Design review of a nanobody against a Nitrososphaera HxlR family regulator

The starting design is a 121-residue nanobody that sets all three of its CDR loops against a largely helical surface of its target, an HxlR family transcriptional regulator from Nitrososphaera.

Target sequence: MERRVHMSIVLDKSSGGFAGATGIARVLGKKWALLILENISAREAARFDDLKRALEGISSTVLSERLKELEHESLVVKKIYKRPPKIEYKLSDSARELQSIMDEIGRWQVRWKREKNLLKGGEGKMQLL

Starting design: QVQLVESGGGVVQPGRSLRLSCAASGFNLSRFDTGWYRQAPGKQRELVARIERFSGTTNYADSVKGRFTISRDNSKNTMYLQMNSLKPEDTAVYYCAARLTTLLGYTQSYWGQGTQVTVSS

Folding the sequences together gives this model.
């Protein structure tokens, strides 16, 4: 007797994510996670206060929590210096590979927006800076 | 700390050339849309030239096409503006700028302090 496997996704309200999920979408689907990775990628060295300022509206508690989660997932590396004392956040090698994929999404997004504008009849010309 | 620093401005006679540099520290310019803006006394700041982050496409204001060339050297984390055949109307403070537009559509902009270019007889 054979039964079809029924797959379901259970959302965990307390975590704000997919319960039992192990895919990268669980990590990147948390608020601020993508923005944090993009802002670390844009910097030679990212400090907590630099990220706090760049991510308007994020609380220190949420930023700290997201950085710990990203470090746990091996996407962010915390560097601690003693002379002078400072803490910096950098992308792991895996996160640099992920950033290359996100860059391709960005390139696609430019084309997608251009196509949408053309489909609206062409009166919405691409605005110059 | 993120910083953009312009240099290469000065006073020159009409028809001469200048090369502006914009050195970045604290971030990687290749991750940004980058450009040069200028502001003449009593006028609004205007775009002069830009490099689009993903395509590398350059765009120029009509008033400078054929005379100015924007470029970027990623190994030096530096952007340049070569200004040829300078005219008195090019007199302005020139600013470099870097803009990050994230996948979610947020825009974060950084500006240099500016460098004065004066073209006079």
């Amino acid at each position: 007797m054979e039964r079809r496997v029924h797959m379901s996704i259970v959302l965990d309200k307390s975590s704000g994510g997919f319960a039992g999920a192990t895919g990268i979408a669980r990590v990147l689907g948390k608020k601020w996670a993508l923005l944090i990775l993009e802002n670390i990628s844009a910097r030679e060295a990212a400090r907590f206060d630099d990220l706090k300022r760049a991510l308007e509206g994020i609380s220190s508690t949420v930023l700290s929590e997201r950085l710990k989660e990203l470090e746990h997932e091996s996407l962010v590396v915390k560097k601690i210096y003693k002379r002078p004392p400072k803490i910096e956040y950098k992308l792991s090698d895996s996160a640099r590979e992920l950033q290359s994929i996100m860059d391709e999404i960005g390139r696609w997004q430019v084309r997608w927006k251009r196509e949408k504008n053309l489909l609206k009849g062409g009166e919405g010309k691409m605005q110059l800076l | 700390q993120v910083q953009l620093v312009e240099s290469g401005g000065g006073v020159v006679q009409p028809g001469r050339s200048l090369r502006l540099s914009c050195a970045a520290s604290g971030f990687n310019l290749s991750r940004f849309d980058t450009g040069w803006y200028r502001q003449a006394p009593g006028k609004q700041r205007e775009l002069v030239a830009r490099i689009e982050r993903f395509s590398g496409t350059t765009n120029y204001a009509d008033s400078v096409k054929g005379r100015f060339t924007i470029s970027r050297d990623n190994s030096k984390n530096t952007m340049y503006l070569q200004m040829n055949s300078l005219k008195p109307e090019d007199t302005a403070v020139y600013y470099c700028a870097a803009r990050l537009t994230t996948l979610l559509g947020y825009t974060q902009s950084y500006w240099g302090q500016g460098t004065q270019v004066t073209v006079s007889s």

All structures and binding effects here are computed, not measured, and may be mistaken. Residues are numbered sequentially along each chain, without an antibody scheme.

In CDR1, Phe27, Asn28 and Phe32 gather around target Ala42 and Arg43, while Arg31 hydrogen bonds to target Ser41 and forms a salt bridge with target Asp103. In CDR2, Arg53 pairs with the same aspartate, and Phe54 lies across target Asp103, Gly106 and Arg107. CDR3 places Thr102, Leu103 and Tyr106 on a patch formed by target Leu35, Glu38, Met102 and Ile105. Binder Gln108 hydrogen bonds to target Asn39 and Ala54, and binder Tyr110 to target Arg43. Each variant mutates the best binder so far, called the parent sequence.

With Thr102Tyr + Leu103Ser in place, predicted binding falls. The tyrosine keeps threonine's contacts and adds hydrogen bonding to target Asn39, which binder Gln108 loses. The serine gains a backbone bond to target Gln109 but gives up leucine's backbone bond to target Glu38 and its packing against Met102 and Ile105. Losing that hydrophobic contact is a plausible cost, though either mutation could be responsible.

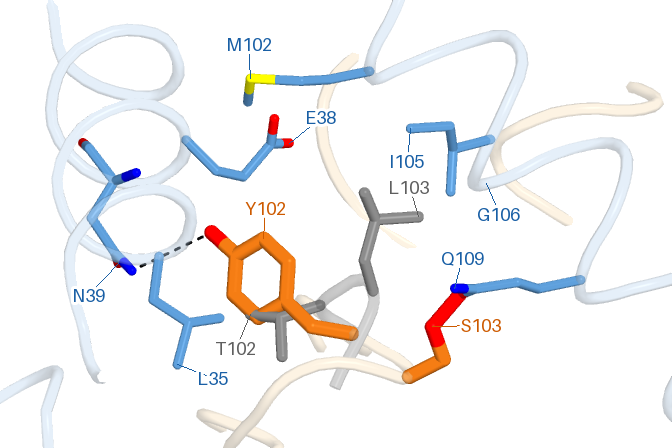
Thr102Tyr + Leu103Ser, with old side chains in gray, new ones in orange, and target residues including Glu38, Asn39, Met102 and Ile105 in blue. In every panel, a dashed line is a polar contact in that particular model; the description keeps to bonds found in a majority of the models.

For the Phe54Glu + Tyr110Met variant, the computed affinity declines sharply. No reliable bound pose emerges, so any explanation rests on the old contacts. Glutamate would put a negative charge near target Asp103, and methionine lacks the hydroxyl that tyrosine can offer target Arg43.

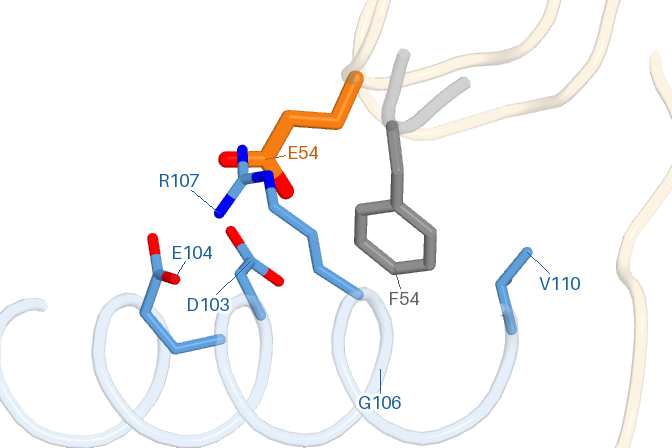
Phe54Glu, laid onto the parent's pose, near target Asp103, Gly106 and Arg107.

Tyr106Ser + Gln108Asn seems to leave predicted affinity intact. Serine loses the contact with target Leu35, and asparagine trades glutamine's hydrogen bonds for contact with target Glu56. Meanwhile binder Arg53 gains a salt bridge to target Glu38, and binder Leu100 meets target Asn39. Either these gains compensate or the lost contacts matter little. A tie leaves the parent sequence unchanged.

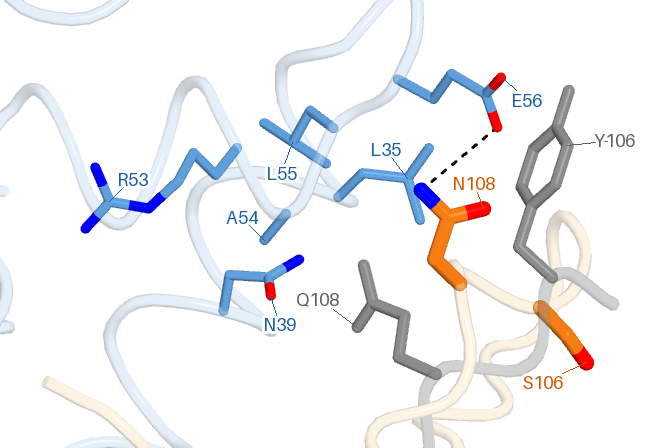
Tyr106Ser + Gln108Asn beside target Leu35, Asn39, Ala54 and Glu56.

The Phe54Gly + Gly56Asp variant is judged an equivalent binder in the predictions. Glycine only grazes target Asp103 and Arg107, and binder position 56 makes no lasting contact before or after. CDR1 gains hydrogen bonds to target Ser41, Arg43 and Glu44, while binder Phe27 and Thr102 lose their packing. This redistribution may mask the cost of removing the ring.

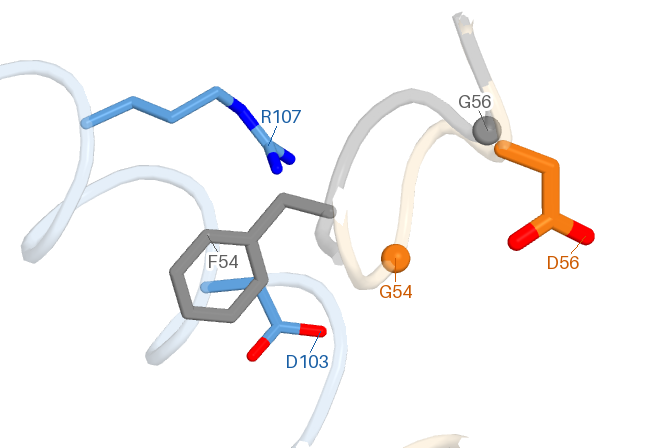
Phe54Gly + Gly56Asp, with the old binder laid onto the new pose, near target Asp103 and Arg107.

With Phe54Tyr + Thr101Asn, the binder is predicted to hold the target more tightly, and this becomes the parent sequence. The ring still covers target Gly106 and Arg107 but now meets Val110 in place of Asp103. A glycine leaves an open spot on a helix that suits a flat ring. Binder Arg31 and Arg53 gain salt bridges to target Glu38, and binder Arg50 bonds to the backbone of target Gln127, although binder Leu103 and Gln108 lose hydrogen bonds. Neither residue at binder position 101 makes steady contact, so the tyrosine is the likelier contributor, though it is not tested alone.

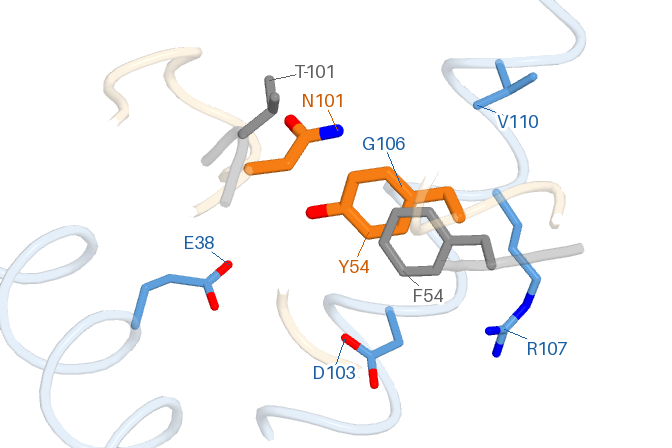
Phe54Tyr + Thr101Asn with target Glu38, Asp103, Gly106, Arg107 and Val110.

With Ser55Lys + Gln108Trp in place, modelled binding falls steeply, and the complex has no dependable pose. In the parent sequence, Ser55 rests against target Val110, and Gln108 just brushes target Arg53 and Ala54. Both replacements are larger, so crowding at either site is possible, as is a poor match between lysine's charge and the valine.

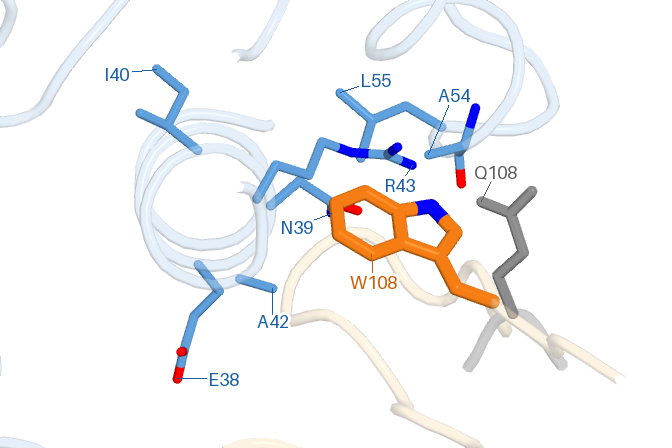
Gln108Trp, laid onto the parent's pose, near target Asn39, Arg43, Ala54 and Leu55.

For the Arg99Glu + Gln108Asn variant, the expected affinity holds steady. Glutamate loses arginine's contact with target Leu129, while asparagine settles against target Ala54. Other binder contacts with target Val110, Met126 and Gln127 also disappear, which suggests that the target's C-terminal tail contributes only modestly.

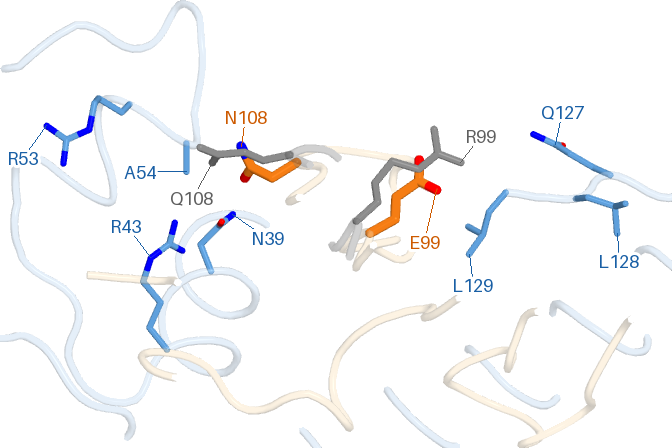
Arg99Glu + Gln108Asn with target Ala54, Gln127, Leu128 and Leu129.

Asn28Phe + Phe32Ile seems to leave computed affinity where it is. Phe28 keeps the backbone hydrogen bond to target Ala42 and spreads over Ala42, Arg43 and Glu44, but Ile32 hardly reaches that alanine. Binder Arg31 also loses its salt bridge to target Glu38, and binder Tyr37 releases target Leu129. Gains and losses may cancel, and neither mutation is kept.

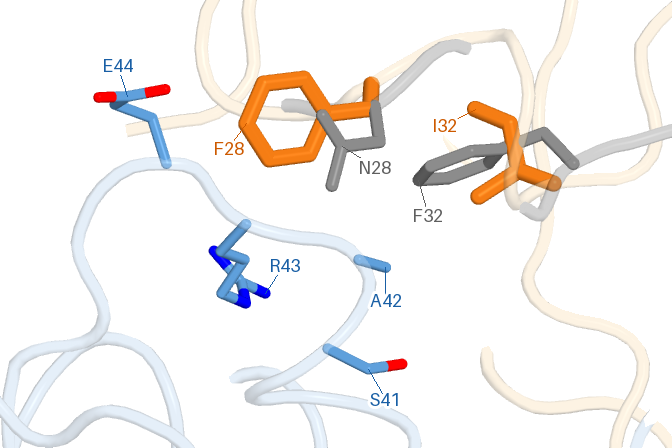
Asn28Phe + Phe32Ile beside target Ser41, Ala42, Arg43 and Glu44.

For Tyr54Gln, the predicted verdict is an impaired binder. Glutamine still touches target Gly106 and Val110 but no longer Arg107. Nearby, binder Arg50, Arg53 and Ser55 lose their respective contacts with target Gln127, Glu38 and Val110. A flexible amide probably covers this helix face less well than a broad ring.

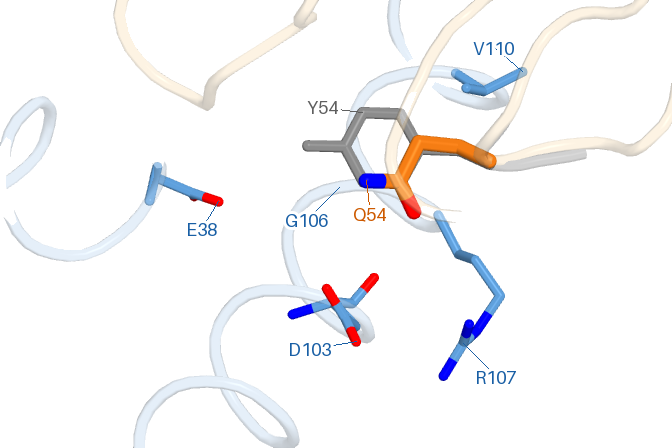
Tyr54Gln with target Gly106, Arg107 and Val110.

With Arg53Tyr + Ser55Thr, the modelled binder appears to bind more tightly, and both mutations join the parent sequence. Tyrosine replaces the salt bridges to target Glu38 and Asp103 with a hydrogen bond and packing against Asp103, while threonine keeps serine's contact with target Val110. Binder Arg31 leaves target Gln99 and Asp103 and regains its bond to Ser41. Binder Leu103 and Gln108 recover their bonds to target Glu38 and Ala54. An acidic partner, it seems, can be served by a neutral ring that both covers it and donates a hydrogen bond.

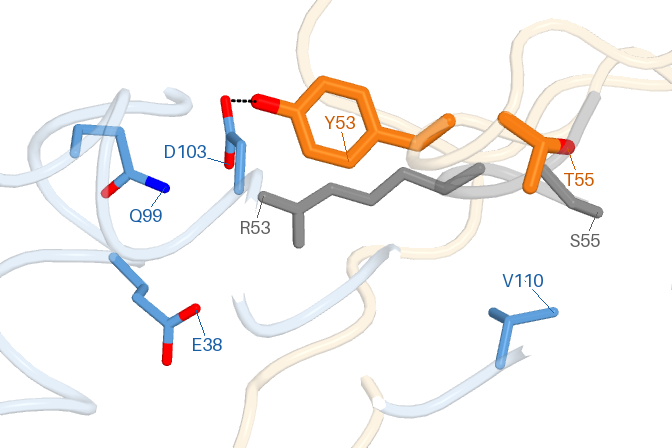
Arg53Tyr + Ser55Thr with target Glu38, Gln99, Asp103 and Val110.

With Gln108Leu in place, predicted binding drops. Leucine's side chain cannot hydrogen bond to the backbone of target Ala54 and makes only glancing contact there, and binder Phe27 comes away from target Arg43. A sizeable nonpolar group may sit poorly beside this polar backbone, adding a cost beyond the missing bond.

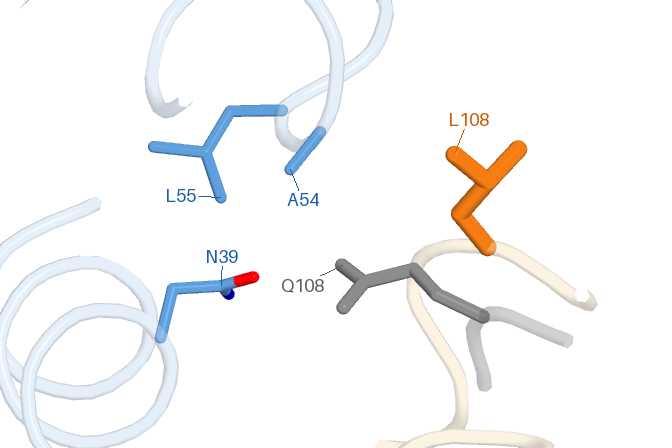
Gln108Leu beside target Asn39, Ala54 and Leu55.

For the Asn28Ile variant, the computed affinity improves, making it the new parent sequence. Isoleucine gives up a hydrogen bond to the backbone of target Ser41, keeps the backbone pairing with Ala42, and extends its packing from Ala42 to Arg43 and Glu44. Charged residues have nonpolar stems, and covering these probably repays the lost bond.

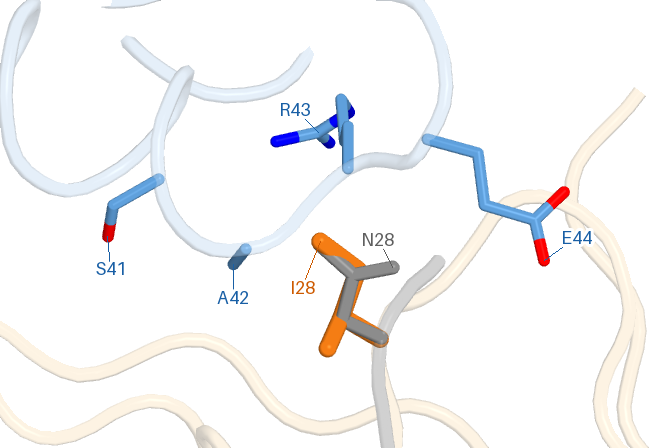
Asn28Ile beside target Ser41, Ala42, Arg43 and Glu44.

Arg99Ile seems to preserve predicted affinity and is not carried forward. The contact with target Leu129 goes, and binder Leu103 gains a backbone bond to target Gln109. Together with the earlier glutamate, this suggests that the arginine is dispensable.

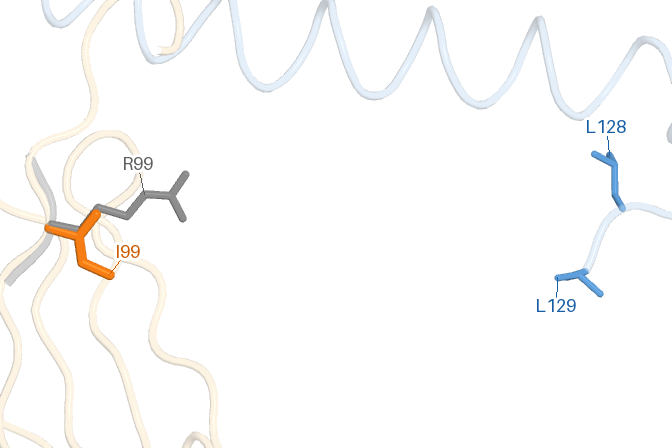
Arg99Ile near target Leu128 and Leu129.

The Thr102Phe variant is predicted to be a severely impaired binder. The ring adds target Leu34 and Met102 to threonine's contacts with Leu35 and Glu38, and binder Arg31 and Leu100 gain contacts too. However, binder Leu103 loses both its backbone bond to target Glu38 and its packing against Met102, and binder Ile28 loses target Glu44. The ring appears to displace the neighbouring leucine, so touching more of the target need not mean a better fit.

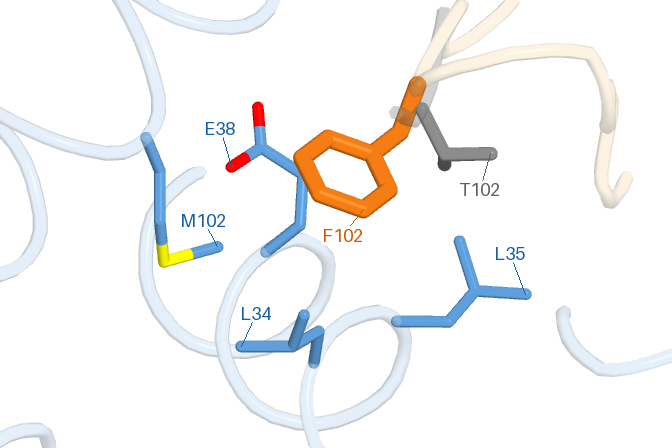
Thr102Phe among target Leu34, Leu35, Glu38 and Met102.

With Thr34Ile + Gln108Ala, the binder is expected to bind just as tightly, and the parent sequence stands. Binder position 34 has no stable contact in either form, and alanine drops the hydrogen bond to target Ala54. That bond therefore looks optional, and leucine's earlier penalty more likely reflects its nonpolar bulk, unless Thr34Ile is compensating here.

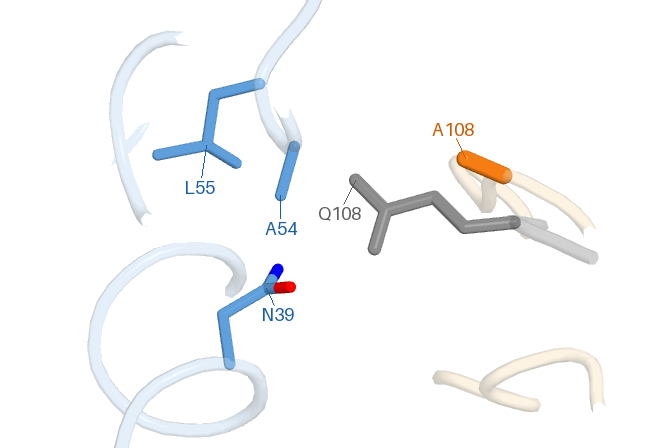
Gln108Ala near target Asn39, Ala54 and Leu55.

With Ile28Phe in place, modelled binding stays level, so isoleucine remains. Phenylalanine keeps the backbone bond to target Ala42 and covers the same stretch through Glu44, although binder Gly26 loses its backbone bond to that glutamate. The site seems to accept either hydrophobic shape without rewarding extra size.

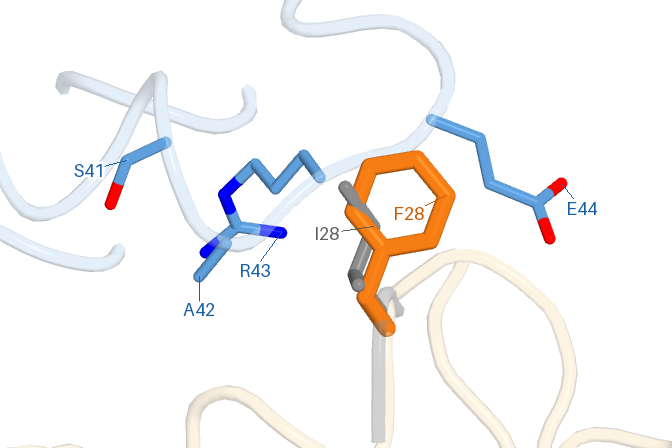
Ile28Phe beside target Ala42, Arg43 and Glu44.

For the Thr55Ser + Asn101Thr variant, predicted affinity holds steady, and the parent sequence is retained. Serine loses the contact with target Val110 and only skims Arg107, while either residue at binder position 101 scarcely meets target Glu38. Both mutations restore starting residues, which points to binder Tyr53 and Tyr54 as the main sources of the earlier paired gains.

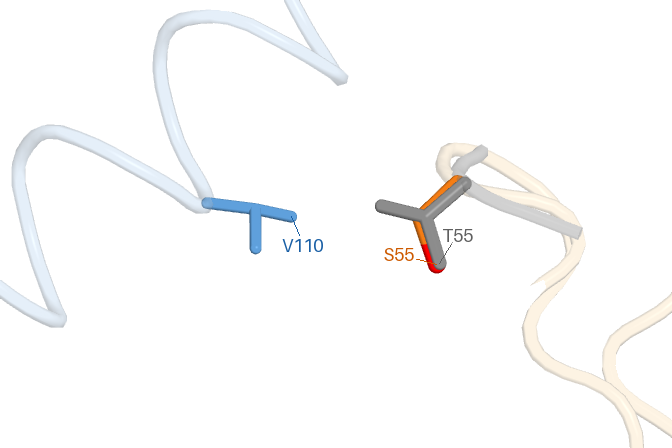
Thr55Ser near target Val110.

The best design overall carries Asn28Ile + Arg53Tyr + Phe54Tyr + Ser55Thr + Thr101Asn. It is predicted to bind far better than the starting design, and its interface is modelled with confidence.

Final design: QVQLVESGGGVVQPGRSLRLSCAASGFILSRFDTGWYRQAPGKQRELVARIEYYTGTTNYADSVKGRFTISRDNSKNTMYLQMNSLKPEDTAVYYCAARLNTLLGYTQSYWGQGTQVTVSS

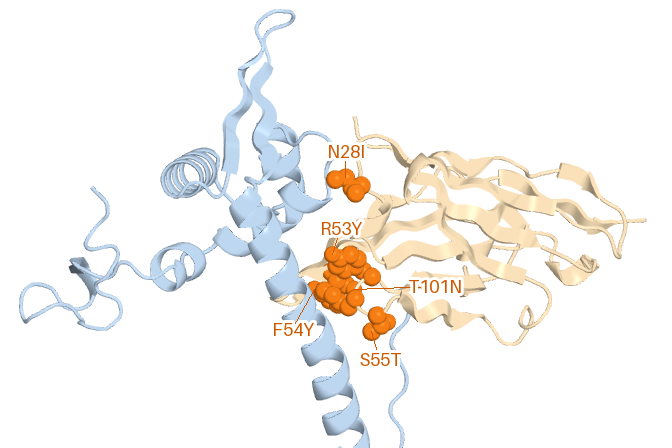
The whole final complex, with the target in pale blue, the binder in pale orange, and side chains that differ from the start as orange spheres.

The predictions favor a binder that covers three patches of this target. Along the target helix from Asp103 to Val110, they favor tyrosines at binder positions 53 and 54, one bonding to the aspartate and the other lying over target Gly106 and Arg107. At target Ala42 to Glu44, they favor a hydrophobic residue at binder position 28, either isoleucine or phenylalanine, with its backbone bond preserved. At target Leu35, Glu38, Met102 and Ile105, they favor a small residue such as threonine at binder position 102, leaving room for binder Leu103. Binder Arg31 and Tyr110 supply polar contacts, although neither is tested on its own.

Binder positions 99 and 101 look tolerant, position 55 takes serine or threonine, and position 108 accepts glutamine, asparagine or alanine. The predictions argue against aromatic rings at binder position 102, glutamine in place of Tyr54, and large hydrophobic residues at 108. Leu103Ser, Phe54Glu, Tyr110Met and Ser55Lys also deserve caution, though each appears only in a losing pair and cannot be blamed alone.